Q: What chemical problem does this site on RimM, the ribosome maturation factor from Synergistota, pose?

A: A binder must cover hydrophobic side chains on strands and loops while satisfying the polar backbone and charged groups among them. All structures and effects on binding here come from a predictive model, not from laboratory measurement.

Q: The target sequence is: MGEPRMTIIGRVLGAHGVRGEIRVLPLTDFPERFLDMERMDLFRPAGKLLASIQIDEIRSHEGKGVFLVSSPQVRDREYARSLEGGLVMVARTERVPLPEGSFWVDDLIGLDVVHVDTGESCGKVQEVMKTGEHDIYLIQSEDGTTRMLPAVREVVLRVVPDEGFMEVRPPEGLWD

The starting minibinder is: SRSLLKWIILIRVFQPLYQEARKLGGPEGERFLAEAEALFKEFRKRLDSIPEEEYEEPRREYRRKAEELIREIRRRQ

Here is the predicted structure of the unmutated complex.
Amino acid sequence: MGEPRMTIIGRVLGAHGVRGEIRVLPLTDFPERFLDMERMDLFRPAGKLLASIQIDEIRSHEGKGVFLVSSPQVRDREYARSLEGGLVMVARTERVPLPEGSFWVDDLIGLDVVHVDTGESCGKVQEVMKTGEHDIYLIQSEDGTTRMLPAVREVVLRVVPDEGFMEVRPPEGLWD
Amino acid sequence: SRSLLKWIILIRVFQPLYQEARKLGGPEGERFLAEAEALFKEFRKRLDSIPEEEYEEPRREYRRKAEELIREIRRRQ
């Protein structure tokens, strides 16, 4: 009940080399955070802890978008292979701080989208589409309708993840 | 404001396409979603480079492209 929420920041792809290094794919907007990690908690997709390992060294794999991780707890290729599919998770409080007014995608998923003028639900955030400067929220209503909402200051007025909602003012004509 | 008109145009053209691709689902649906996203970004760049009074021609062009994809998706159902 009082456990902090966990965030996925990477996934173990498998073993590397004969030394038992593991290949880790970053799943975060800030992959450089991996280079300073001193330990790593790995979970199965269902949420069960798979392993907690100390990190001897993390290095980039020749610009291939993955990290190579060595650990005293991972001493052979067979054990390293057994960690494949493990999810690297950190506590919500250990995530890289965001600029004021920015939010992690996993904090947005599932939020109720409430029209500030009517108080009525527009649906729930199902997905966030990255477009560079401004994101698009993909909102799913109970009747299966998909709506798109631009994440701009004039439209998304307040985001309250701890209470499970955001307040919005979609411009006239956006959804008609 | 001007930025809101751009978003209204983009979303009204592409929302039906996203809806159809999501309903299709599976690997084919994912491929159509990727194609839709690419087209969306292309259209956004086009609108970013011209004044609002010139939006109508690209609006028609991209609506036709989106409708063609919707017809293609519907043939898969």
């Amino acid at each position: 009940m009082g456990e902090p929420r966990m965030t996925i920041i990477g996934r173990v792809l498998g073993a590397h080399g004969v030394r038992g290094e593991i290949r880790v794919l970053p799943l975060t907007d800030f992959p450089e955070r991996f280079l300073d990690m001193e330990r790593m908690d790995l979970f199965r997709p269902a949420g069960k802890l798979l392993a907690s390992i100390q990190i001897d060294e993390i290095r980039s794999h020749e610009g291939k978008g993955v990290f190579l991780v060595s650990s005293p707890q991972v001493r052979d290729r067979e054990y390293a292979r057994s960690l494949e599919g493990g999810l690297v998770m950190v506590a919500r409080t250990e995530r890289v701080p965001l600029p004021e007014g920015s939010f992690w995608v996993d904090d947005l998923i599932g939020l109720d989208v409430v029209h500030v003028d009517t108080g009525e639900s527009c649906g729930k955030v199902q997905e966030v589409m990255k477009t560079g400067e401004h994101d698009i929220y993909l909102i799913q209503s109970e009747d299966g309708t998909t709506r798109m909402l631009p994440a701009v200051r004039e439209v998304v007025l307040r985001v309250v993840p701890d209470e499970g909602f955001m307040e919005v003012r979609p411009p006239e004509g956006l959804w008609d | 404001s001007r930025s809101l008109l751009k978003w209204i145009i983009l979303i009204r053209v592409f929302q039906p396409l996203y809806q159809e691709a999501r309903k299709l689902g599976g690997p084919e649906g994912e491929r159509f979603l990727a194609e839709a996203e690419a087209l969306f970004k292309e259209f956004r760049k086009r609108l970013d480079s011209i004044p609002e009074e010139e939006y109508e021609e690209p609006r028609r062009e991209y609506r036709r492209k989106a409708e063609e994809l919707i017809r293609e998706i519907r043939r898969r159902q």

How do they meet?

A: The binder's first helix lies along target M148 to P150 and the loop around L174. Its second covers target M129 and I136. Each candidate makes swaps in the binder and is compared with the incumbent, the best design so far.

Q: What about I to M at position 11 with R to P at position 44? I11 rests on target M148, L149, P150 and L174; R44 hydrogen-bonds to the target's T131 backbone.

A: Predicted binding is sharply reduced. M11 trades target L149 and P150 for I136, and P44 makes no lasting contact. Proline may disrupt the second helix, though either swap could contribute.

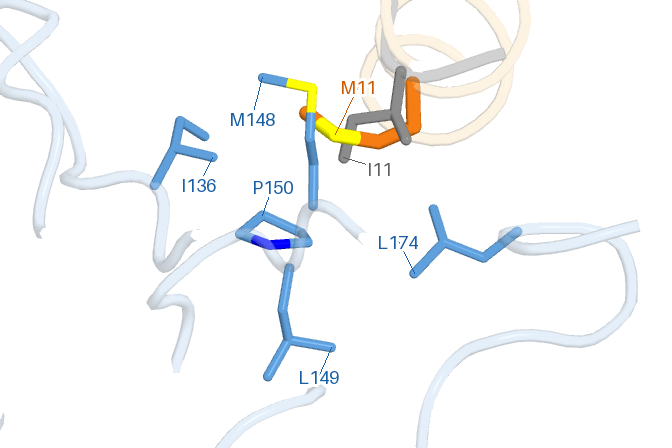
I to M at position 11 near target M148, P150 and L174, with the old side chain gray, the new one orange and target residues blue. These views use one predicted model apiece and draw its polar contacts as dashes; the discussion ignores those that don't recur across predictions.

Q: And I to M at position 11 with K to V at position 41, whose lysine bonds to the target's K130 backbone?

A: This comes out behind in the prediction. M11 shifts as before, and V41 only grazes target T131. Valine cannot supply lysine's hydrogen bond, but the two effects are inseparable here.

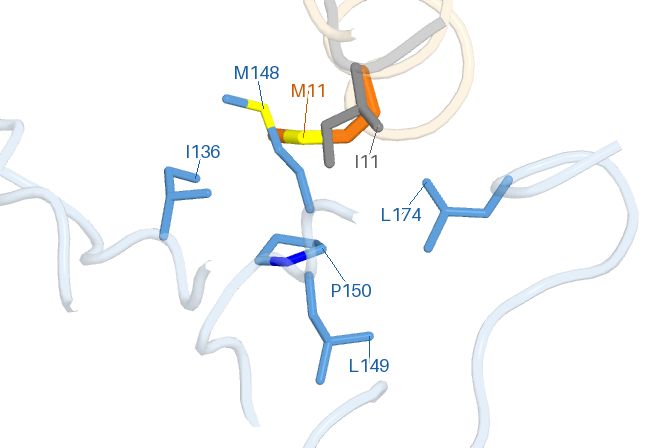
I to M at position 11, beside target I136, M148 and L174.

Q: What of Q to S at position 19? Q19 touches target T145 and T146, with hydrogen bonds to G144 and T146.

A: Predicted binding is essentially unchanged. Serine keeps the bond to the target's T146 backbone, suggesting glutamine's other contacts are dispensable.

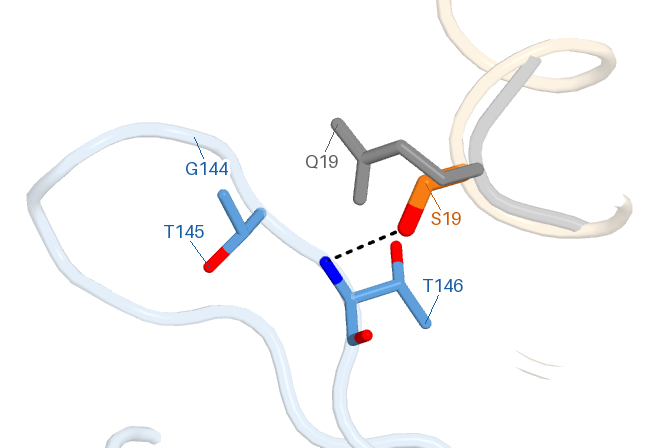
Q to S at position 19, beside target G144 to T146.

Q: Suppose Q to N at position 19 instead, with R to A at position 2, a loop residue without steady target contact?

A: Predicted binding is improved, making this the incumbent. A2 stays free, while N19 touches target T145 and T146 and keeps the T146 backbone bond. Binder R22 also bonds to that threonine. The shorter amide may fit better, but neither swap is isolated.

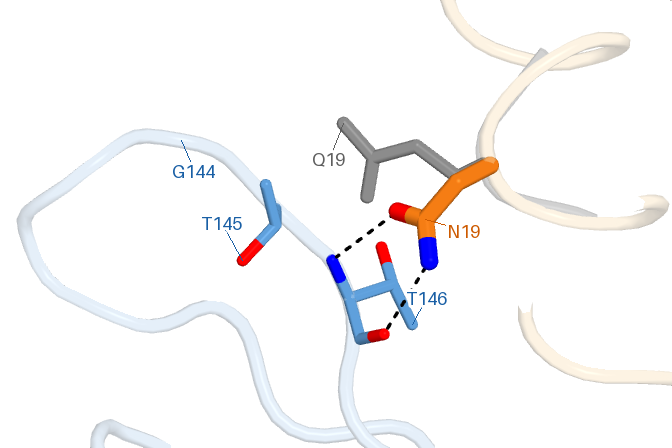
Q to N at position 19, beside target G144 to T146.

Q: How about L to T at position 4 and E to D at position 37? L4 touches target E154, and E37 target M129.

A: The pair falls behind in the prediction. T4 meets target P171 instead, and D37 hardly reaches M129. Both side chains are smaller and probably bury less surface.

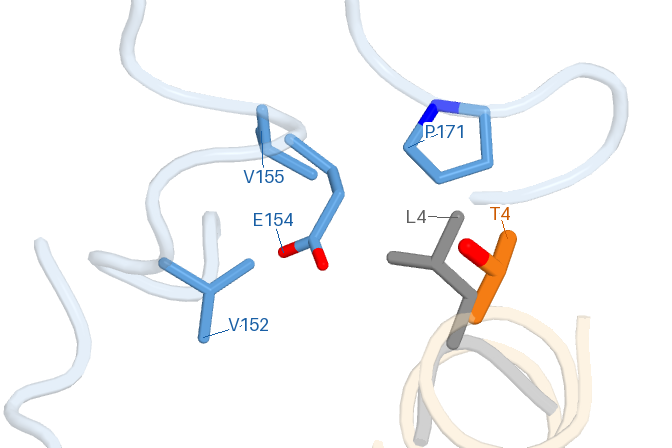
L to T at position 4, near target E154 and P171.

Q: And Y to R at position 18 with F to M at position 40? Y18 covers target L138 and M148; F40 covers target M129, T131 and I136.

A: The model predicts much weaker binding. R18 merely brushes the target, and M40 abandons those partners for target M148. Losing both rings likely uncovers the hydrophobic patch.

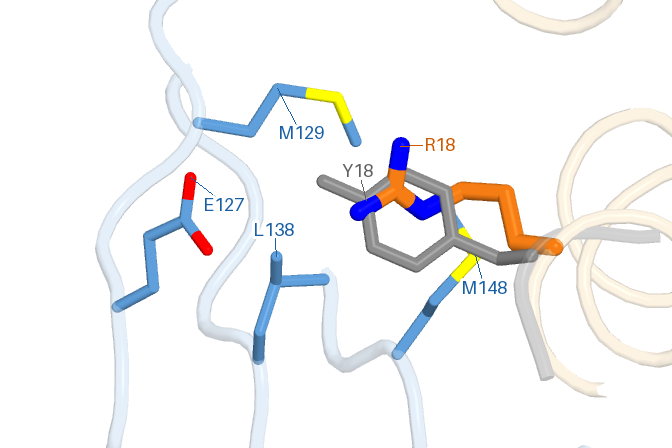
Y to R at position 18, near target M129, L138 and M148.

Q: What happens with R to Q at position 44? The arginine lies against target T131 and bonds to its backbone.

A: It comes out ahead in the prediction and becomes the incumbent. Q44 keeps the backbone bond. Binder W7 gains target T131 and E133 while losing V152, and binder K6 forms a salt bridge with E133. The smaller, neutral donor may let this loop settle against the first helix.

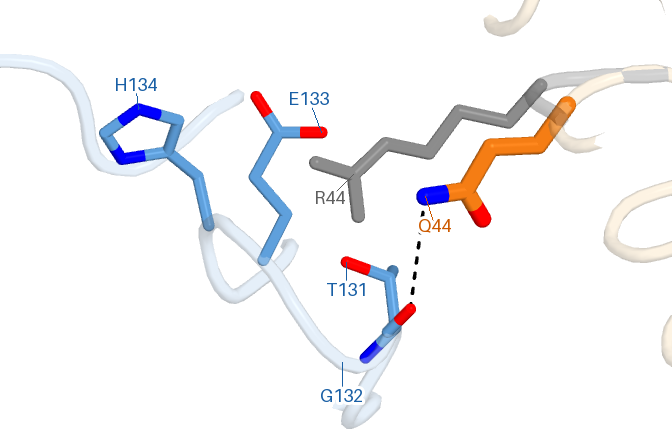
R to Q at position 44, beside target T131 to H134.

Q: What about R to L at position 12 with Q to D at position 44? They bond to the backbones of target G173 and T131, respectively.

A: Predicted binding is reduced. Both new residues make only glancing contact, and binder K6 loses its salt bridge. Aspartate cannot donate a hydrogen bond and may be repelled by target E133, although both swaps remove a donor.

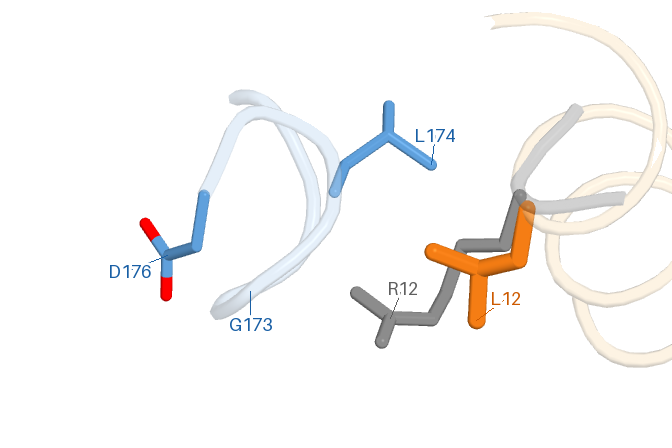
R to L at position 12, near target G173, L174 and D176.

Q: And A to G at position 36, where alanine has no steady target contact?

A: The prediction is about level. Glycine makes no contact either, and any cost to the helix goes unseen.

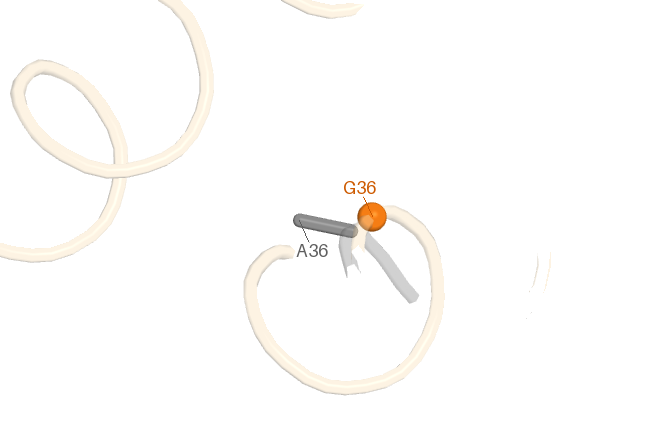
A to G at position 36, with no target residue near enough to draw.

Q: What of R to Q at position 22, which hydrogen-bonds to target Q126, Q140 and T146?

A: Predicted binding holds steady. Q22 keeps the bonds to target Q126 and T146, so positive charge seems unnecessary here.

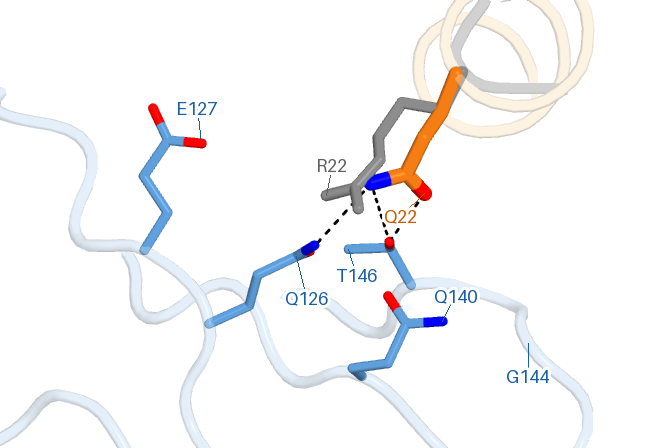
R to Q at position 22, near target Q126, Q140 and T146.

Q: Suppose R to K at position 22, with E to K at position 42, which lacks a steady partner on the target?

A: Again, predicted binding scarcely moves. Neither lysine holds on to the target. Position 22's bonds appear to add little, unless binder F14's new contacts with target M129 and M148 compensate.

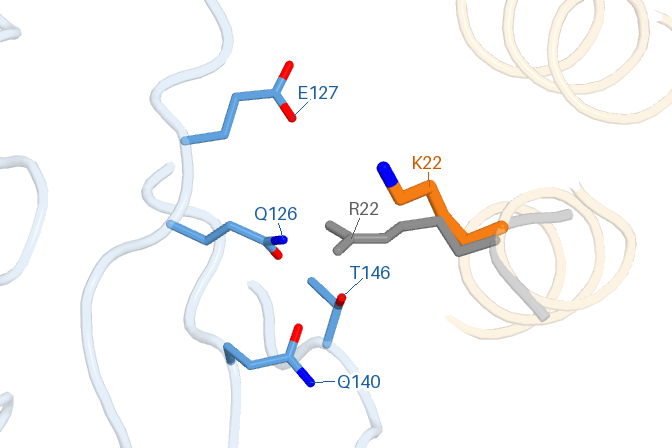
R to K at position 22, near target Q126, Q140 and T146.

Q: How about W to L at position 7 and Y to K at position 18? W7 spans target T131, E133, H134, I136 and P150. Y18 covers target L138, T146 and M148 and bonds to E127.

A: This lands far behind in the prediction. L7 loses target T131 and E133, and K18 retains only L138. Broad rings probably cover these surfaces better, though each swap's share is unknown.

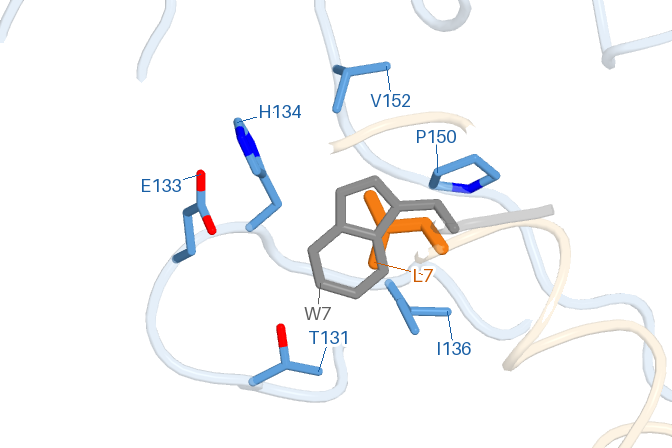
W to L at position 7, near target H134, I136 and P150.

Q: And I to V at position 11 with R to Q at position 22, from the target's M148 patch and polar edge, respectively?

A: Predicted binding is about the same. V11 keeps target M148 and L174, and Q22 bonds to T146. A smaller branched side chain apparently suffices at 11.

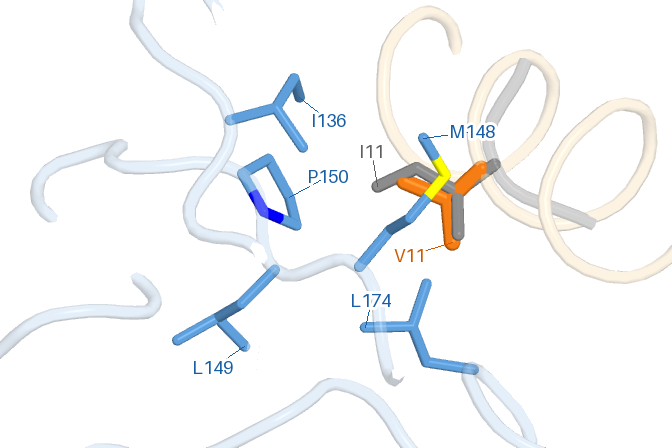
I to V at position 11, near target M148, P150 and L174.

Q: What about R to L at position 12 alone, the residue bonded to the target's G173 backbone?

A: The prediction shows little change. L12 leans on target L174, and binder Q15 bonds to that residue's backbone, perhaps compensating. This points to D44 as the likelier cause of the earlier pair's decline.

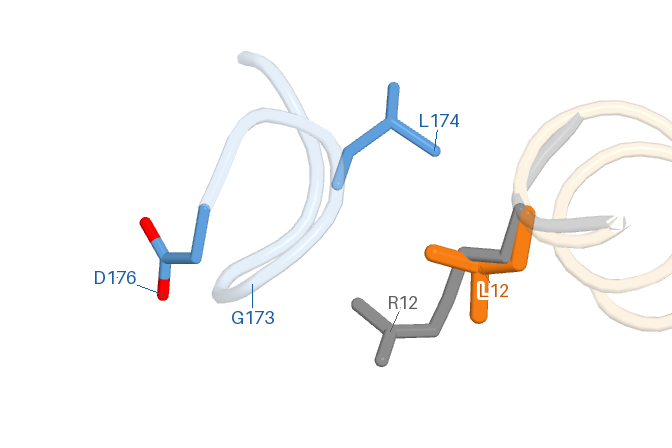
R to L at position 12, near target G173, L174 and D176.

Q: Consider F to Y at position 14 and E to R at position 37. F14 has no steady target contact, and E37 touches target M129.

A: The candidate comes out ahead in the prediction and takes over as incumbent. Y14 covers target M129 and M148. R37 keeps M129 and adds a bond to the K130 backbone. Fuller burial and the extra donor could each help.

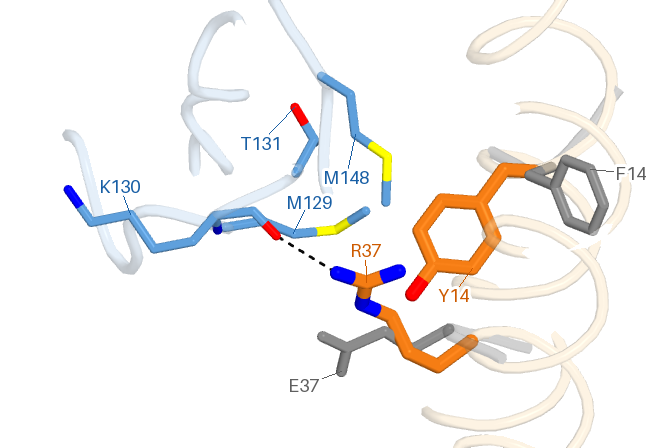
E to R at position 37 and F to Y at position 14, near target M129, K130 and M148.

Q: And L to F at position 4 with F to R at position 40? L4 touches target P171; F40 covers target M129, T131 and I136.

A: Predicted binding is greatly reduced. F4 adds target V152, E154 and V155, but R40 keeps only M129, and binder R37 loses its contacts. A charge in this hydrophobic spot is the likelier cause, though unproven.

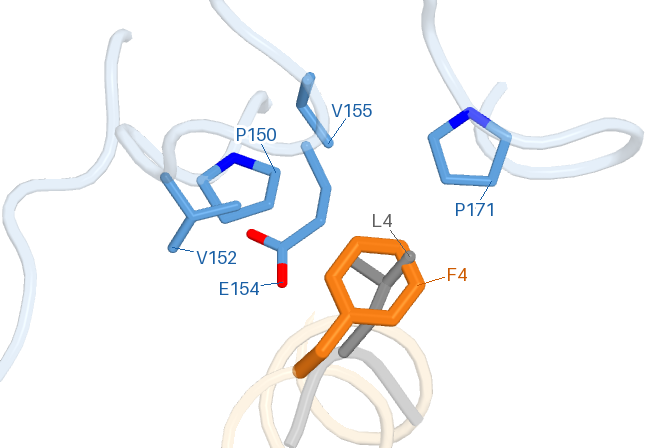
L to F at position 4, near target V152, V155 and P171.

Q: Which design is best overall?

A: The one carrying A2, Y14, N19, R37 and Q44. It is far ahead of the start in the prediction, with a confidently modelled interface: SASLLKWIILIRVYQPLYNEARKLGGPEGERFLAEARALFKEFQKRLDSIPEEEYEEPRREYRRKAEELIREIRRRQ

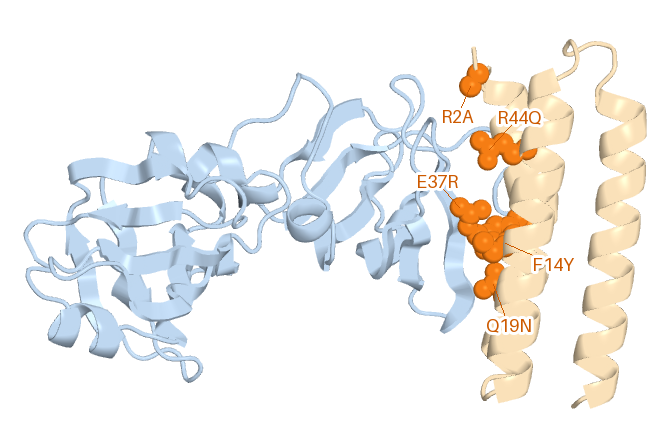
The whole final complex, with the target pale blue, the binder pale orange and side chains that differ from the start as orange spheres.

Q: What does this target want from a binder?

A: The predictions favor aromatic rings at binder positions 7, 14, 18 and 40 and a branched hydrophobic residue at 11, covering target M129, I136, L138, M148 and P150. Around these, they favor hydrogen bonds to the target's backbone: Q15 to M148, N19 to T146, R37 to K130 and neutral Q44 to T131. Positions 12, 22 and 36 look tolerant. They disfavor charges in place of the rings at 18 and 40, proline or aspartate at 44, methionine at 11, and smaller side chains at 4, 7 and 37, though all these cautions rest on paired swaps.